# Minibinder variants against a spider CDK2-interacting protein-like target

The binder covers a mostly helical surface of Cyclin-dependent kinase 2-interacting protein like, from Araneidae. Aromatic side chains line one target helix, with charged and polar residues alongside and a loop at its end.

Target sequence: MSSKKLTGNKRIIHDSVVDLYNCIQKWKFLTSDCYSTVKSICLIKQNSLHDEDQNEAEEPISSFSELENLSCELLQKLKKLEAVAEKIRQIPRKLKSVRELSDLQQSTDENFDLELSKLSIICETSTEIEQMYTKEFKMKSNIAKEICILTKESQLTFFEAYWKYEPNIDREIVDSYLKRMIFILELHSQLS

The 64-residue minibinder meets this surface with its second and third helices.

Starting binder sequence: SRSERVKEYRRKAKRNPKAFVKYLANLVILAAENPDSEELSEGVDIGIEVLMDFMKEERRKRAR

Co-folded model of the target and the binder:
Amino acid sequence: MSSKKLTGNKRIIHDSVVDLYNCIQKWKFLTSDCYSTVKSICLIKQNSLHDEDQNEAEEPISSFSELENLSCELLQKLKKLEAVAEKIRQIPRKLKSVRELSDLQQSTDENFDLELSKLSIICETSTEIEQMYTKEFKMKSNIAKEICILTKESQLTFFEAYWKYEPNIDREIVDSYLKRMIFILELHSQLS
Amino acid sequence: SRSERVKEYRRKAKRNPKAFVKYLANLVILAAENPDSEELSEGVDIGIEVLMDFMKEERRKRAR
């Protein structure tokens, strides 16, 4: 049924929106996996605070070793997330380049203005999505670098909440924009 | 008015935790940029206390 070949700029646009959709799904999986590690770090550090309240001089070395292992694990998972964030950052740049080339080609075909308008919408929505994910990754990267040196429960709780709730990503807007781009490009059968 | 701010923040956290975390993050940044402002510093202190209580309750719900 949908076996039509895409050529030139139309193929690049379709592939870019598919890539964006896939990156966002991968982000959801990776951040959930990272959050599991963040929770474990916070639990160990909270238990360390309770041991100080019991006022014994015994401090198990295994807590520091486990914390070191979890921190390393978090940073390794963040490298995967960074790769996804970088892919998201490049997509609107590529789409804007295609728009500039398409605009220069100018055509008397009446569908040309409609197609250029669709591409402009895709450029704008993909840029808004990219900005959300760029801000969120920067925040998560900063949290991961600091989390093991934190000494106050309030700071740990703050970082855990930031990670969990992803305040820079408006999921309702992202999902709405993805659906709009998928509809414009008739990609629903390819991504289901 | 401290009591009123605590009630307001608790309501925000319950209704939309994501928006509350975003609000508190921005407030922390603004307080760091304006260290002489007692209003901003108090807002951050109240926000942190509310967030700690909220997250404790969320952890208890999931532990069951």

All structures here are computed, so every effect on binding is a prediction rather than a measurement. Each mutation is made in the running best, initially the starting binder.

1. V21K changes a helix 2 valine that rests against target A161, Y162, Y165 and P167. The mutation is predicted to be severely damaging. No reliable pose emerges, probably because a largely nonpolar hollow cannot satisfy a buried lysine charge.

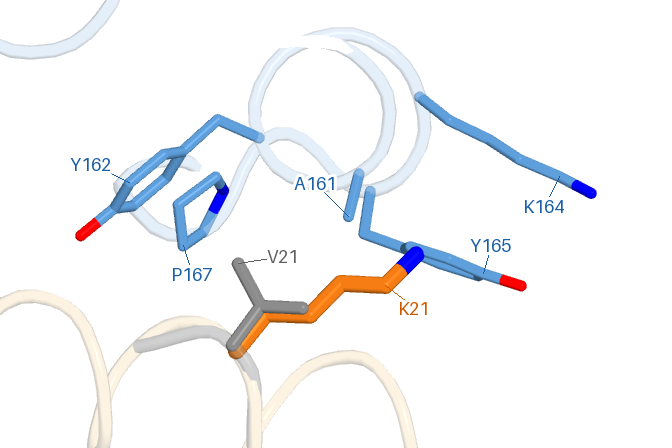
V21K laid onto the earlier design's pose, with the old side chain gray, the new one orange, and target A161, Y162, K164, Y165 and P167 blue. The close-ups each come from a single predicted structure, whose polar contacts are dashed; some don't hold up in repeat predictions, and the text doesn't count them.

2. L51N replaces the helix 3 leucine lying against target F158 and A161. This design is a poorer predicted binder. Its placement is uncertain, and a shorter, polar amide presumably covers those hydrophobic residues less well.

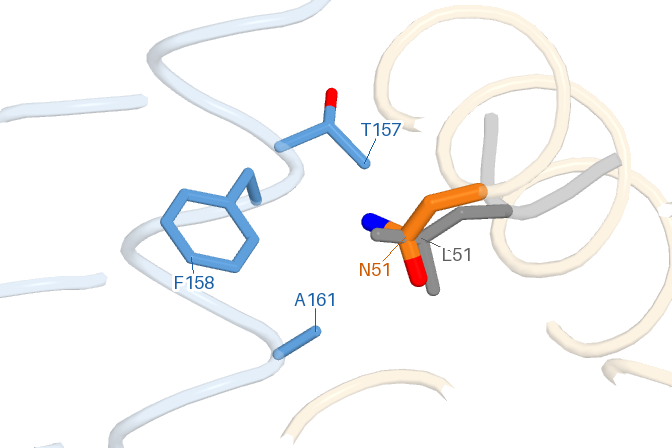
L51N with target T157, F158 and A161.

3. L24I exchanges a helix 2 leucine that touches target F158 for its isomer. The modelled interface deteriorates. There is no dependable pose to inspect, but since hydrophobicity hardly changes, branching nearer the backbone may be the problem.

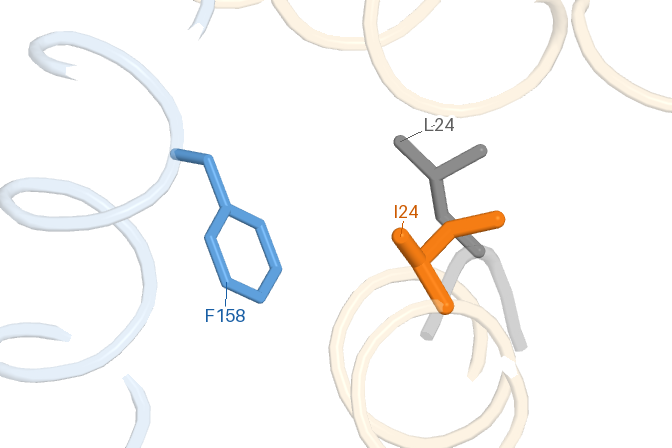
L24I beside target F158.

4. K22M alters the helix 2 lysine that leans on target P167. The change is computed to be unfavorable. The binder is no longer placed with confidence, and the old contact does not explain why, as methionine could also lie against proline.

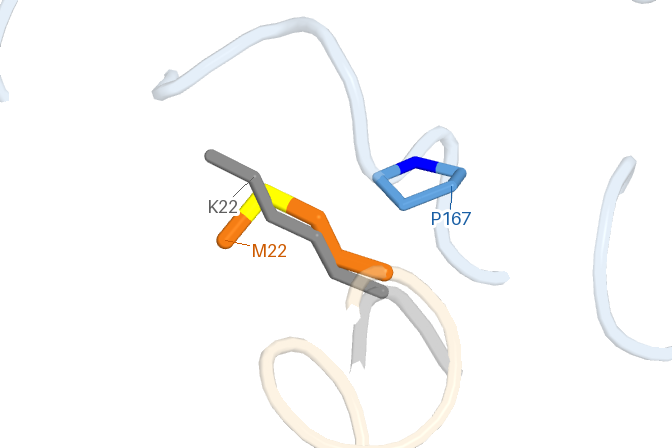
K22M beside target P167.

5. A25F enlarges a helix 2 alanine in contact with target Y162. It is predicted to be tolerated, without a gain, and the starting design remains the running best. The ring reaches target M139 and F158 as well as Y162, so there seems to be room here, although extra contact alone is not rewarded.

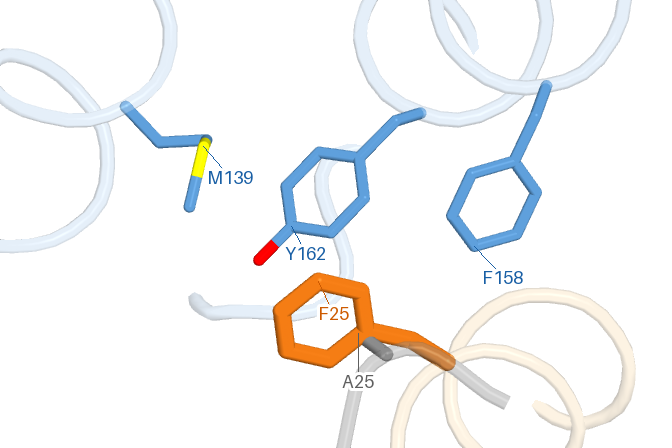
A25F with target M139, F158 and Y162.

6. V28L lengthens a helix 2 valine that has no consistent contact with the target. The mutation is predicted to be advantageous and is carried forward. Leucine reaches target F158, probably extending the hydrophobic cover that binder L24 and L51 give that ring.

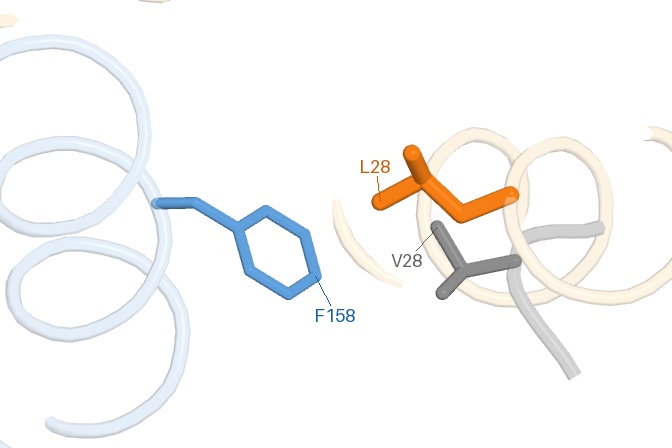
V28L beside target F158.

7. M55E puts an acid in place of the helix 3 methionine lying across target T157, E160 and A161. The design is a far poorer predicted binder than the running best. It finds no convincing pose. Repulsion from E160 may contribute, on top of the likely loss of nonpolar packing.

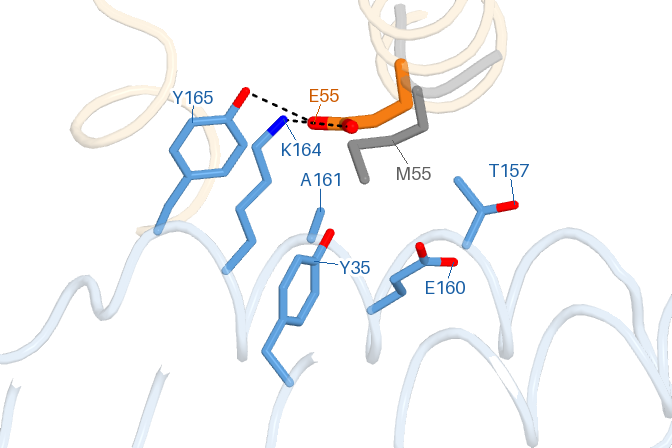
M55E with target Y35, T157, E160, A161, K164 and Y165.

8. R10Q removes a charge from helix 1, at a position with no lasting target contact. The change is computed to be neutral and is not kept. Glutamine also stays clear of the target. Binder K18 loses a hydrogen bond to the backbone of target Y165, apparently at little cost.

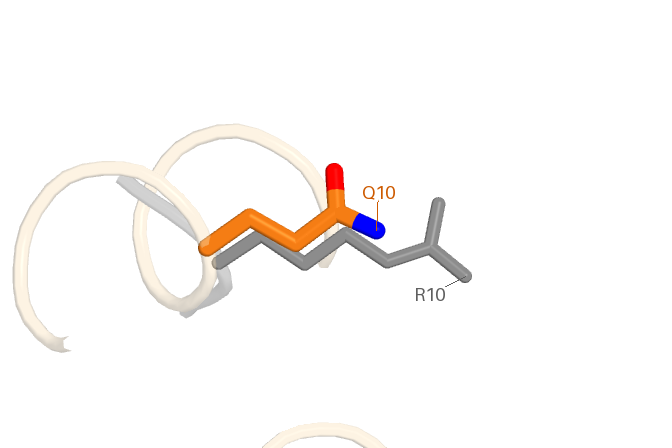
R10Q, with no target residue near enough to be drawn.

9. M55Q swaps the methionine over target T157, E160 and A161 for an uncharged amide of similar length. The modelled interface deteriorates sharply, and the pose becomes unreliable. With glutamine and glutamate both so costly, the likely common cause is a polar group where a hydrophobic one is needed.

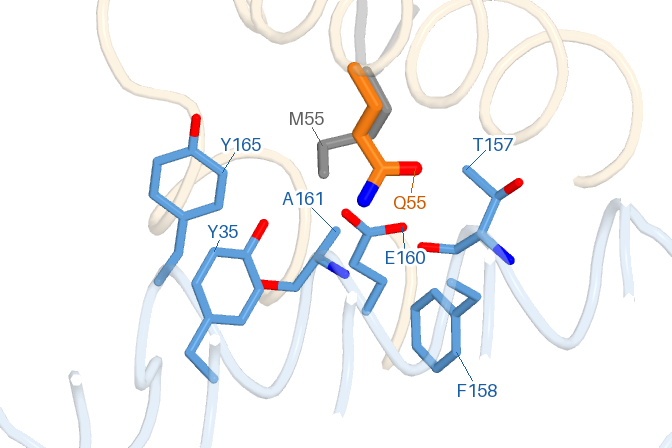
M55Q laid onto the earlier design's pose, with target Y35, T157, F158, E160, A161 and Y165.

10. R59N shortens the helix 3 arginine that forms a salt bridge with target E160. Predicted binding is about unchanged, and arginine stays. Asparagine hydrogen-bonds to the same glutamate, which may make up for the lost ion pair.

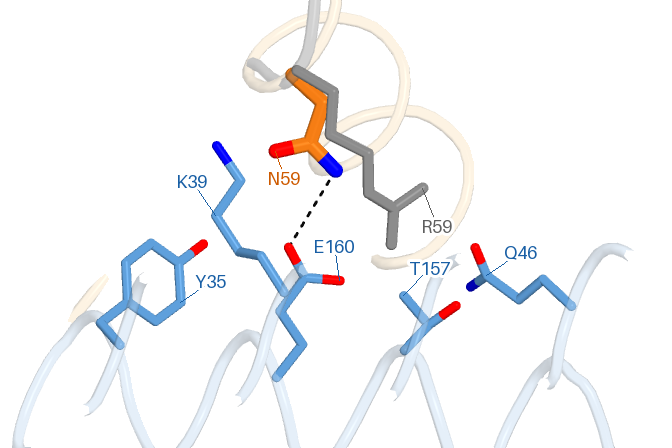
R59N with target Y35, K39, Q46, T157 and E160.

11. M52L replaces a helix 3 methionine that spans target E153, S154 and T157. The design is inferior by the score. Leucine still touches E153 and T157 but loses S154, suggesting that the longer, flexible methionine follows this surface better.

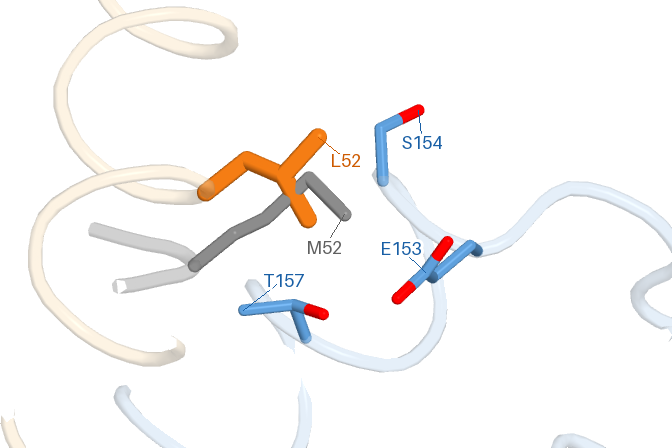
M52L with target E153, S154 and T157.

12. R59E reverses the charge of the arginine paired with target E160. The mutation is predicted to be damaging. It leaves a carboxylate next to E160, and because neutral asparagine is tolerated, repulsion is a likelier cause than the missing positive charge.

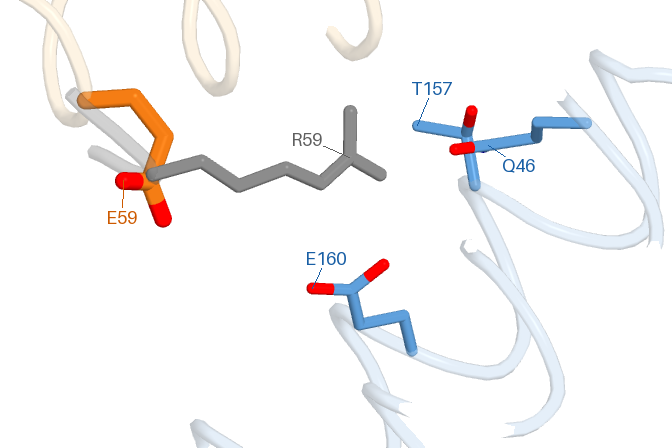
R59E with target Q46, T157 and E160.

13. L24N makes the leucine against target F158 a small polar residue. This is computed to be strongly unfavorable, and no trustworthy pose results. Taken with the milder loss from isoleucine, it suggests that the position needs both hydrophobicity and the shape of leucine.

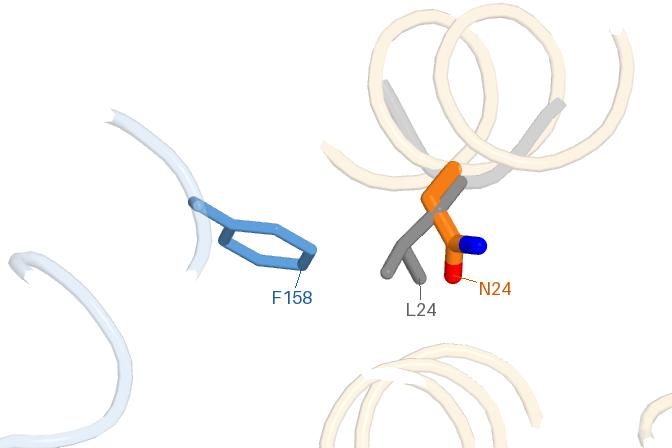
L24N beside target F158.

14. K18S trims a helix 2 lysine that touches target Y165 and P167, hydrogen-bonds to the backbone of Y165, E166 and I169, and sits near R171. The design is a better predicted binder and becomes the running best. Serine retains the contact and hydrogen bond with Y165, and binder V21 regains contact with that tyrosine. Relief of repulsion from R171 plausibly outweighs the lost loop contacts.

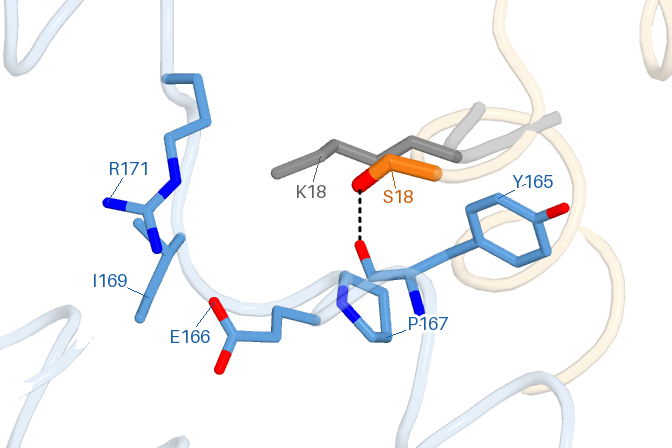
K18S with target Y165, E166, P167, I169 and R171.

15. R62E reverses the charge of a helix 3 arginine close to target K39. The modelled interface improves, and the mutation is kept. Glutamate forms salt bridges with target K39 and K164, so turning repulsion into attraction is the probable reason. Elsewhere, binder A25 loses a contact with target F158.

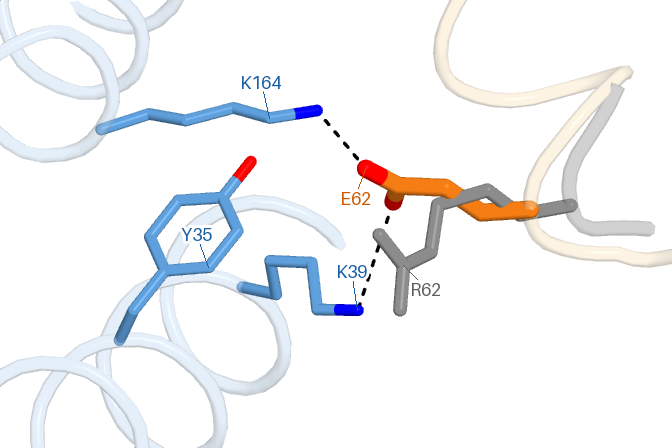
R62E with target Y35, K39 and K164.

16. S18A removes the hydroxyl from the serine that touches target Y165 and bonds to its backbone. The design is about level by the score, so serine stays. Alanine still touches Y165, while binder V21 loses that contact and binder A25 recovers target F158. The hydrogen bond looks dispensable, implying that K18S helps mainly by removing lysine.

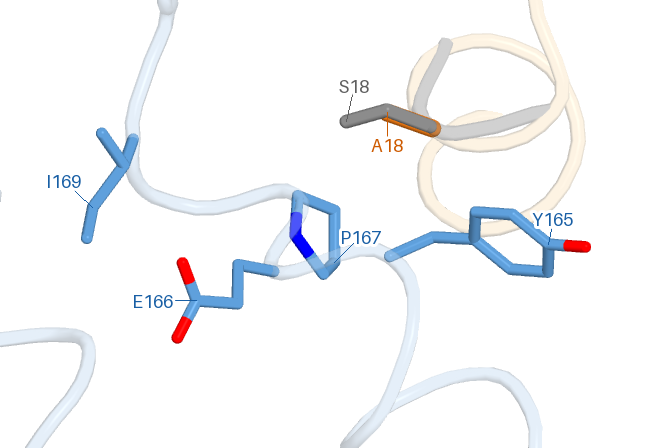
S18A with target Y165, E166, P167 and I169.

17. A25H places an imidazole where alanine meets target Y162. The mutation is computed to be favorable and joins the running best. Histidine lies against both Y162 and F158 of the target. Its smaller, more polar ring may suit the site better than phenylalanine, although A25F is made in a different background, so the comparison is indirect.

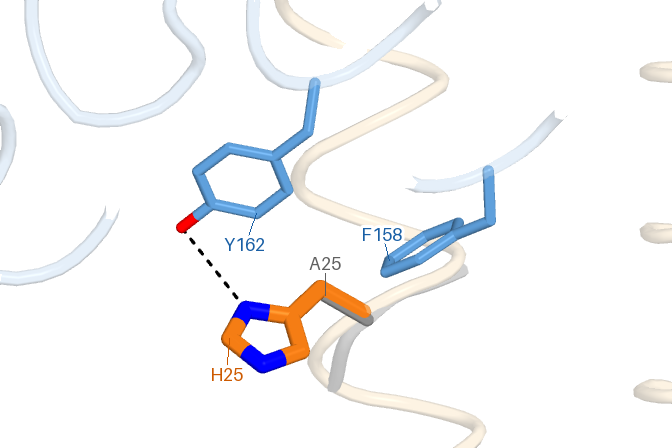
A25H with target F158 and Y162.

The best design overall is design 17, which carries K18S, A25H, V28L and R62E. It is a far better predicted binder than the start, with a confidently modelled interface.

Final binder sequence: SRSERVKEYRRKAKRNPSAFVKYLHNLLILAAENPDSEELSEGVDIGIEVLMDFMKEERRKEAR

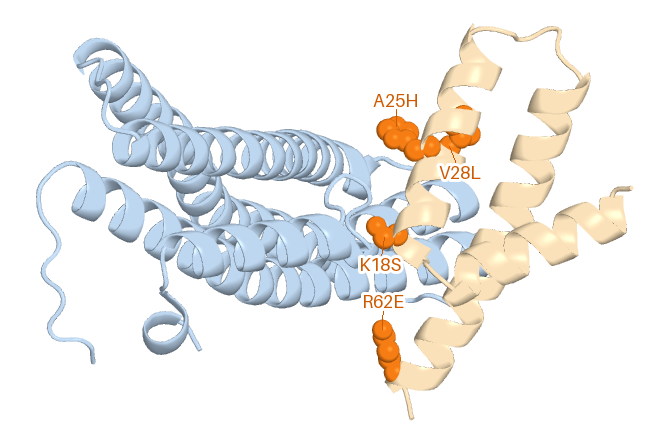
The final complex, with the target pale blue, the binder pale orange and the side chains that differ from the start as orange spheres.

The predictions favor a hydrophobic center fitted around target F158, A161, Y162 and Y165. On the binder, that means valine at 21, leucines at 24, 28 and 51 around F158, and flexible methionines at 52 and 55 along the target helix. Histidine suits position 25, and lysine is preferred to methionine at 22. Binder P17, F54 and E58 also meet target Y165 in the final model, but their importance is untested.

At the rim, the predictions favor respecting the target's charges: a small neutral residue at binder position 18 near target R171, glutamate at 62 facing K39 and K164, and arginine or a neutral hydrogen-bond donor at 59 opposite E160. They argue against like charges across the interface, against the seemingly conservative swaps at 24 and 52, and above all against burying a charge or an amide in the hydrophobic center.